# Substitutions in a minibinder against a bacterial DUF924 domain-containing protein

Target sequence: MKTAADILEFWFSDRVKARWFNSTAEFDAEIITQFGDTSEMLATAPFPHSTWGTDPDSALALIIALDQFPRNMFRGAAEAFQWDALSLGVAASMIDDGWDMEIPAARRAFVYMPFMHAEDLAAQNRCVELSGSRFEDGGSTLRHAKAHRDVIEQFGRFPHRNATLGRESTREEREFLKRGGYDPS

Starting binder sequence: RELDEEVKAAIAANMDDEKAEELIELLRRAQSGSPESREELAQFRKENADLFRNIELGYEVTKFVFRFL

Here is the predicted structure of the unmutated complex.
Amino acid sequence: MKTAADILEFWFSDRVKARWFNSTAEFDAEIITQFGDTSEMLATAPFPHSTWGTDPDSALALIIALDQFPRNMFRGAAEAFQWDALSLGVAASMIDDGWDMEIPAARRAFVYMPFMHAEDLAAQNRCVELSGSRFEDGGSTLRHAKAHRDVIEQFGRFPHRNATLGRESTREEREFLKRGGYDPS
Amino acid sequence: RELDEEVKAAIAANMDDEKAEELIELLRRAQSGSPESREELAQFRKENADLFRNIELGYEVTKFVFRFL
């Protein structure tokens, strides 16, 4: 079983940062081997305040384990999204306590990722609000948040997930995918 | 501490009455500090993982547990 510190040291190391948006099968397997059991335990365990909710860093590590690691562990499968609702709940609670602002700006976008990943317009609007107000200039986080929201505003869901989730695409969604529209992960 | 109405509504909307009452009681007992209830809650979530993929249920219960337990 890994600790919150183990997750943060791993995820924010220079080596791993290079893989955030450019993964490989080898990197996916590394996450499965090191953290697969930890992510599964966290998704089903109670969240006692003494373990993974005692401070901003432990909450961030929990979000990463529930939101990011499944995308590596279950790439191309519906299970990649299976804990998104849980990570959203953690993120919302953390933000209500002001803990996102105690996280360094370089790491803070990961607190907001669960909102950006939600197929829910209210969550998407929240992500844009946070990304625009909780960084000095908004930067790429705000740009990505707006792009994700545009997709949910248009379709109510991410069409790029339809095949993986076994969902029938509408004609409009097929045209969007055919044109190579924005591909939110 | 009383369970929020939002949490109870999310539970009632996403499972049958028997499961809903079981989860509500587990949350109340865990909130009162019972270590056994926290382990039972973990088992409930594991056995019913599909239900917690629902954004309303997963979000509300996880937010409650994280904030208040």

All structures and binding outcomes described here come from computation, not from experiment.

## Round 1: G58Y + F66Y

Predicted binding with G58Y + F66Y worsens. In the starting binder's helix 4, G58 grazes target A85 and L86, while F66 packs against target G53, L62, V90 and S93. The variant has no reliably modelled complex. Tyrosine may crowd the glycine site or place a hydroxyl poorly among nonpolar groups, but the two effects cannot be separated. The starting design remains the parent sequence.

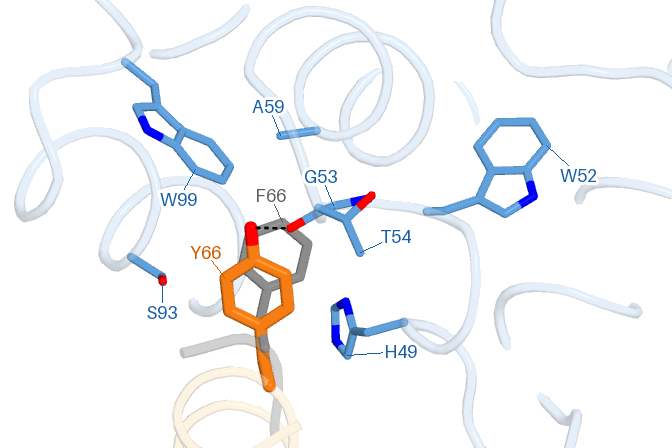
F66Y near target W52, G53 and S93, with the old side chain gray, the new one orange and target residues blue. Here and below, any dashes link polar atoms that lie close in one sampled model; the discussion ignores those that don't recur across predictions.

## Round 2: R45M

With R45M, the binder is predicted to outperform the parent sequence. In binder helix 3, R45 hydrogen-bonds to the backbone of target A45, whereas M45 packs against that residue. Binder A42 also picks up target P48, and binder F66 loses target S93. A flexible nonpolar side chain probably suits this alanine- and proline-bearing loop better than a charged one. R45M is carried forward.

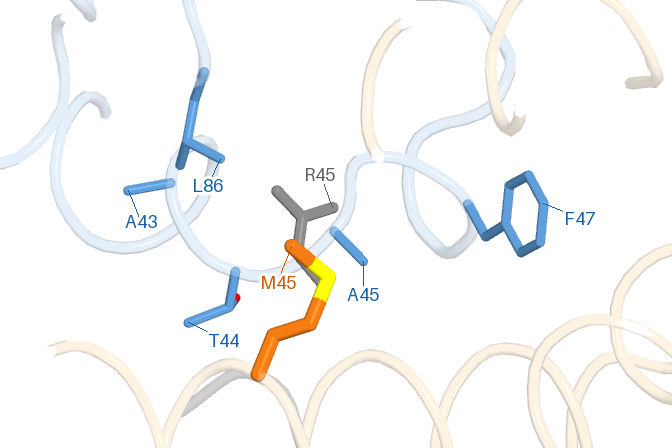
R45M with target T44, A45 and F47.

## Round 3: R38A + R53N + Y59S + F66Y

Modelled binding under R38A + R53N + Y59S + F66Y is severely impaired. In the parent, binder R38 lies against target F47 and P48, binder R53 hydrogen-bonds to target Q82, and binder Y59 covers target L88, G89 and A92. Shortening all three plausibly removes much of the contact surface. No dependable complex emerges, so the part played by F66Y is unknown.

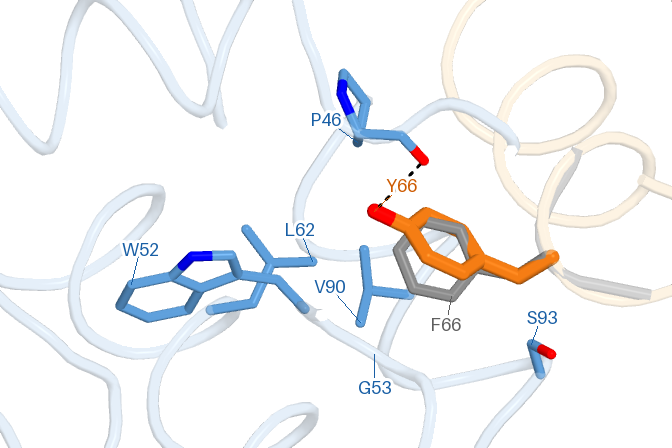
F66Y with target P46, G53, L62 and V90.

## Round 4: A42L + I55V + K63H + R67F

Predicted binding after A42L + I55V + K63H + R67F is far worse than that of the parent sequence. Before substitution, binder A42 and I55 meet target P48 and L88 respectively, binder K63 forms a salt bridge with target D96, and binder R67 brushes target S93. The variant cannot be placed with confidence. Removing positive charge near the target's aspartates may contribute, as may the altered nonpolar fit.

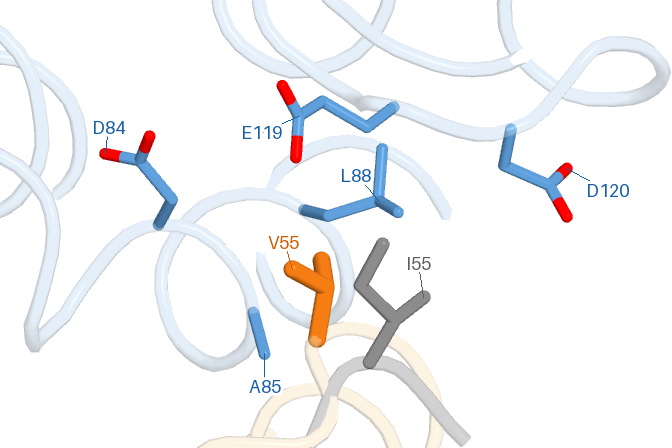
I55V near target A85, L88 and D120, with the variant overlaid on the earlier design's pose.

## Round 5: G58M + T62W

The predicted effect of G58M + T62W is much weaker binding. Binder G58 and T62 lie a turn apart, facing the target helix, with T62 against target L86, G89 and V90. Small side chains allow helices to approach closely, and these large replacements could hold them apart, although no trustworthy complex is available to show it.

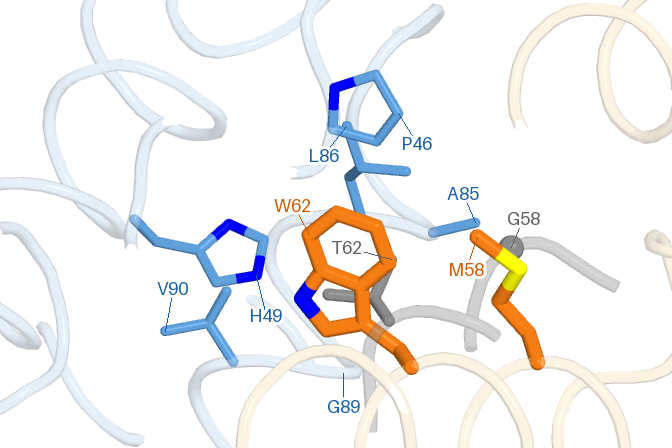
T62W and G58M with target A85, L86, G89 and V90.

## Round 6: F52Y + R53D + F66A + L69M

Once F52Y + R53D + F66A + L69M is made, the binder is expected to grip the target far more loosely than the parent does. Binder F52 originally skims target A85 and L86, and the terminal L69 rests on target F47. Aspartate at binder position 53 shortens the side chain that reaches target Q82 and reverses its charge, while alanine at 66 removes the ring lying against target L62 and V90. Either could matter, but the bound arrangement is unresolved.

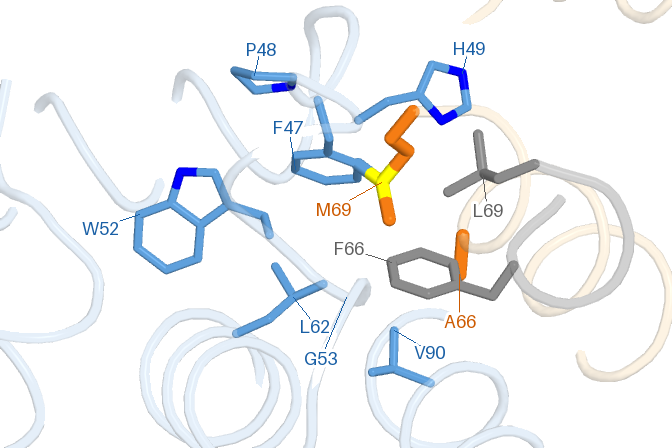
F66A and L69M with target F47, G53, L62 and V90.

## Round 7: R53N + K63T + L69M

Computed binding with R53N + K63T + L69M worsens sharply. No reliable complex results. At binder position 53, asparagine may be too short to reach target Q82, and at 63, threonine cannot reproduce the lysine's salt bridge to target D96. L69M is a milder exchange beside target F47, but its effect is not isolated.

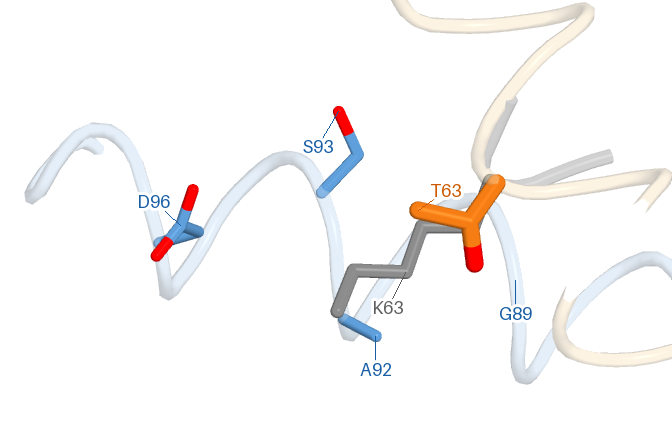
K63T with target G89, A92, S93 and D96.

## Round 8: G58A + Y59R

With G58A + Y59R, the binder is predicted to underperform the parent sequence. Arginine replaces the binder ring that covers target L88, G89 and A92, a patch with no acidic side chain to pair with. The added methyl at binder position 58 may also crowd target A85 and L86. Both explanations are tentative because the variant's placement is uncertain.

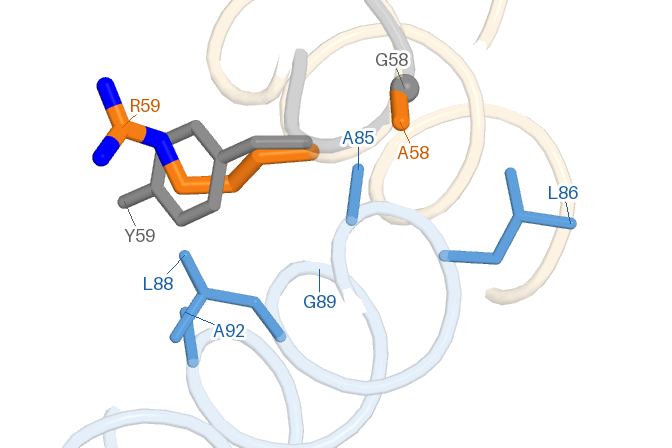
Y59R and G58A near target A85, L86, L88 and A92, with the variant overlaid on the earlier design's pose.

## Round 9: K63Y + L69M

Modelled binding under K63Y + L69M is greatly improved. Binder Y63 trades the lysine's salt bridge with target D96 for a hydrogen bond, and packs against target A92, S93 and D96. Binder R67 gains contact with target D96 and a salt bridge to target D97. Binder M69 loses the leucine's contact with target F47 and finds no stable partner.

The tyrosine probably helps by covering the helix surface while still offering the aspartate a donor, though L69M may contribute. Both substitutions enter the parent sequence.

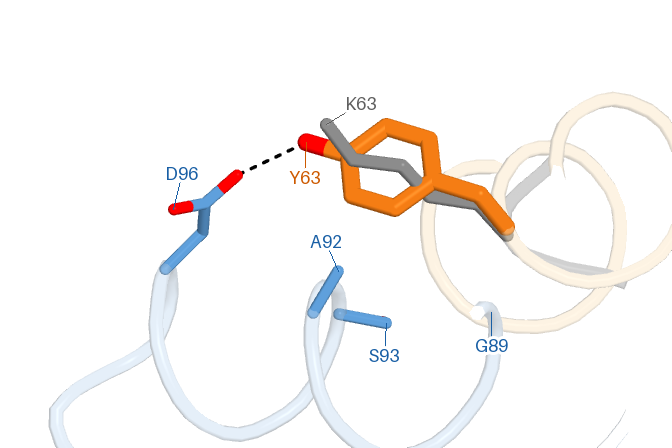
K63Y with target G89, A92, S93 and D96.

## Round 10: R53Q + I55Y + V65Y + F66L

Predicted binding after R53Q + I55Y + V65Y + F66L is much worse than that of the parent. Binder Q53 still touches target Q82 but loses the hydrogen bond, and binder L66 gives up target P46 and L62 while meeting S93. Binder Y55 adds contacts with target D84 and A85, and binder Y65 hydrogen-bonds to the backbone of target F47. These gains apparently fail to compensate, so added contacts need not mean a better fit.

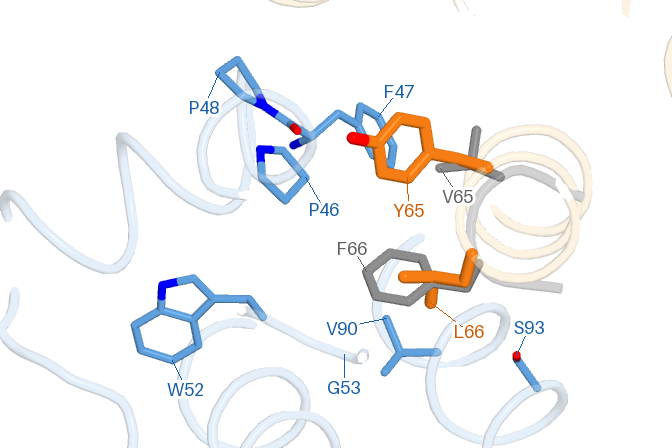
F66L and V65Y with target P46, F47, G53 and V90.

## Round 11: L41N + A42G + R53K

The expected effect of L41N + A42G + R53K is considerably weaker binding. Binder N41 keeps the leucine's contact with target F47 but presents a polar amide to the ring. Binder G42 loses the alanine's packing on target A45 and may destabilize helix 3. Binder K53 retains its charge and its contact with target Q82, yet lacks the arginine's hydrogen bond.

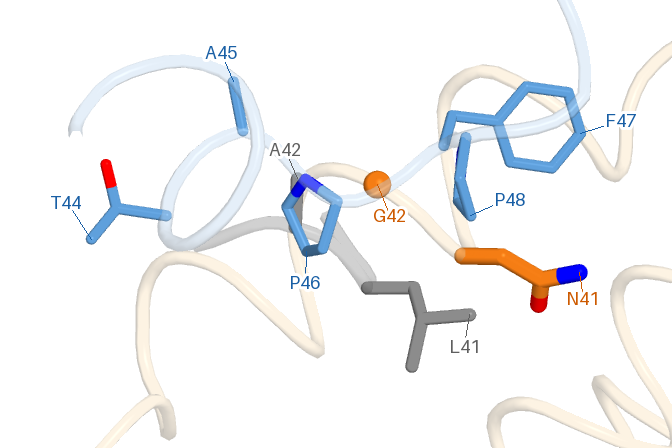
A42G and L41N with target A45, P46 and F47.

## Round 12: G58M

Once G58M is made, the binder is expected to hold the target much more loosely than the parent does. The methionine packs against target A85 and L86, which glycine only grazes, and binder R67 adds packing on target D97. However, binder A42 and K46 lose target A45 and T44 respectively, and binder R53 loses its hydrogen bond to target Q82. This lone substitution suggests that bulk at position 58 displaces helix 3 from its contacts.

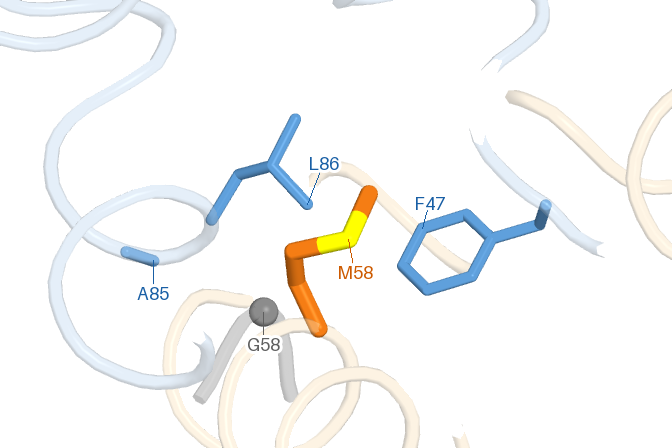
G58M with target F47, A85 and L86.

## Round 13: L41Q + V65H

Computed binding with L41Q + V65H worsens greatly. Both binder positions originally pack against target F47; H65 still does, but Q41 makes only marginal contact. Binder Y59 and T62 gain hydrogen bonds to the target backbone at A85 and L86, while binder Y63 loses packing on target D96. The result is consistent with the phenylalanine preferring nonpolar neighbours.

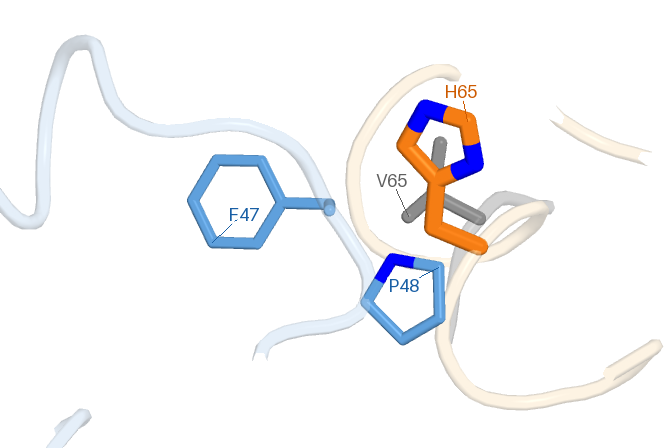
V65H with target F47 and P48.

## Round 14: G58Y + V65Q

With G58Y + V65Q, the binder is predicted to fall far short of the parent sequence. No convincing complex is obtained. The pair puts a large ring opposite target A85 and L86 and an amide beside target F47, so crowding and poorer nonpolar packing are both plausible causes.

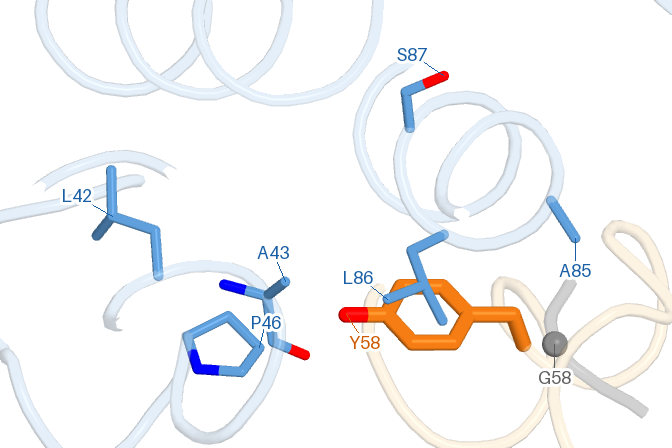
G58Y near target A43, P46, A85 and L86, with the variant overlaid on the earlier design's pose.

## Round 15: E21R + P35E + K46R + Y63K

Modelled binding under E21R + P35E + K46R + Y63K is impaired. Binder positions 21 and 35 have no persistent target contact before or after, and binder R46 adds a hydrogen bond to the backbone of target T44. Binder K63 restores its salt bridge to target D96, and binder R67 switches its own from target D97 to D96. The decline supports a preference for tyrosine at 63, without isolating it.

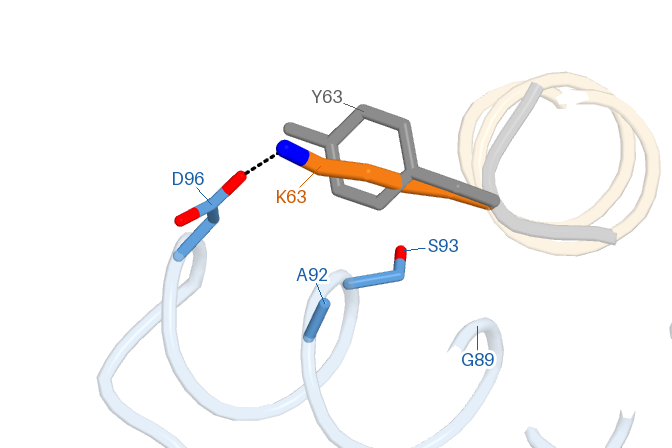
Y63K with target G89, A92, S93 and D96.

## Round 16: I55D + V65K + F66L

Predicted binding after I55D + V65K + F66L is far worse than that of the parent. Binder D55 loses the isoleucine's packing on target L88 and A118 and only brushes A85. Binder K65 brings a charge beside target F47, and binder L66 again fails to reach target L62. Binder Y63 and R67 also lose packing on target D96. Charges at two nonpolar sites and a smaller side chain at 66 could all be costly.

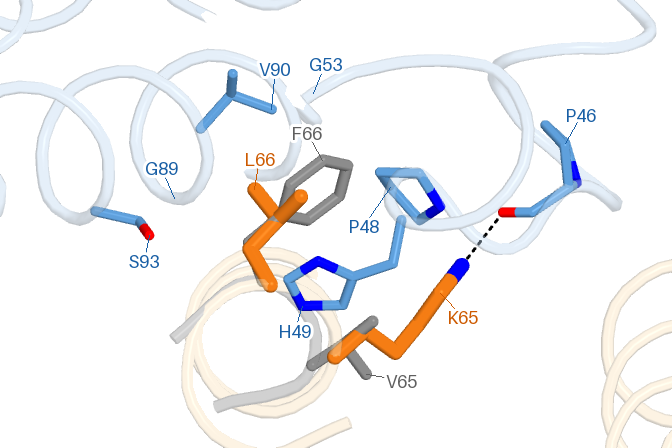
F66L and V65K with target P46, P48, G53 and V90.

## Round 17: K46R + E60Q + R67K

The predicted effect of K46R + E60Q + R67K is stronger binding. Binder R46 packs on target T44 as the lysine does, and binder K67 keeps the salt bridge to target D97 while losing packing on D96. Binder position 60 has no lasting target contact in either form. The contacts do not explain the gain, although removing a negative charge near an acidic target surface might help. All three substitutions are carried forward.

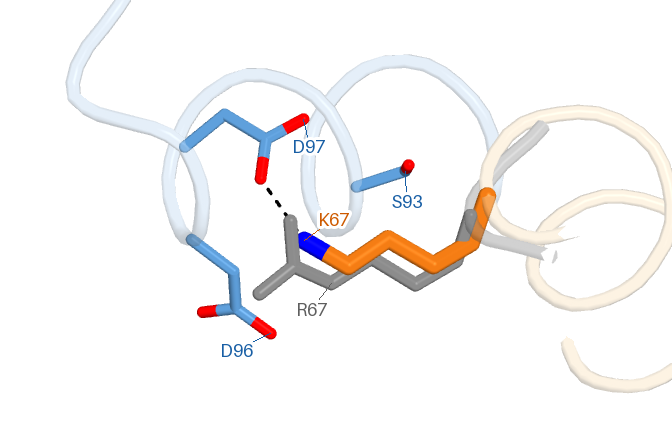
R67K with target S93, D96 and D97.

## Round 18: R38E + T62A + V65I + F66Y

Once R38E + T62A + V65I + F66Y is made, the binder is expected to grip the target more tightly than the parent does. Binder E38 packs on target F47, whereas the arginine hydrogen-bonds to target H49. Binder A62 preserves contact with target L86 and G89, and binder I65 meets target P46 instead of F47. Binder Y66 touches a narrower patch than phenylalanine, but keeps target G53, L62 and V90 and hydrogen-bonds to the backbone of target P46.

F66Y also appears in the variants of rounds 1 and 3, both predicted to bind less well than their parents, so its value may depend on accompanying substitutions such as the smaller A62. No single change can be credited, and all four are retained.

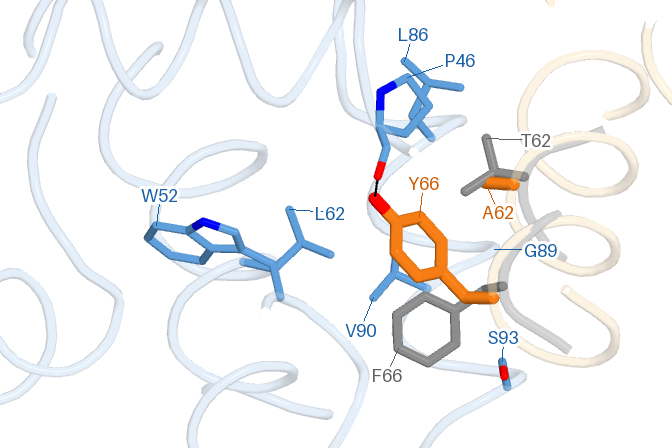
F66Y and T62A with target P46, L62, L86, G89 and V90.

## Resulting design

The round 18 design is the best overall, with a confidently modelled interface and predicted binding far better than that of the start. It carries R38E + R45M + K46R + E60Q + T62A + K63Y + V65I + F66Y + R67K + L69M.

Final binder sequence: RELDEEVKAAIAANMDDEKAEELIELLRRAQSGSPESEEELAQFMRENADLFRNIELGYQVAYFIYKFM

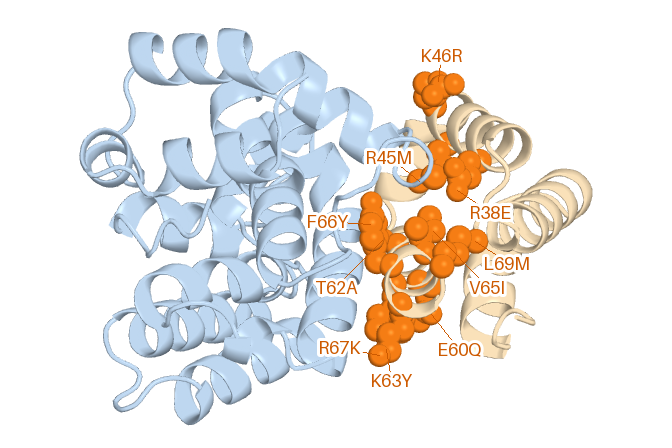
The whole final complex, with the target pale blue, the binder pale orange and side chains that differ from the start as orange spheres.

## What the target wants from a binder

The predictions favor binder helix 4 lying close along the target helix from A85 to D97. On the binder, this means glycine at 58 and a small residue at 62, flanked by I55 and Y59 over target L88. They also favor an aromatic ring at binder position 66 against target L62 and V90, tyrosine at 63 hydrogen-bonding to target D96, and a basic residue at 67 paired with target D97.

Along the target's A45 to F47 loop, the preferred binder side chains are mostly nonpolar: L41, A42, M45 and valine or isoleucine at 65. Binder R46 covers target T44, and arginine is best kept at binder position 53 beside target Q82, since every variant replacing it ranks lower.

The predictions disfavor bulk at binder positions 58 and 62, polar or charged replacements at 41, 55, 59 and 65, and loss of the ring at 66. Only R45M and G58M are assessed alone, so the other preferences are inferred from combinations.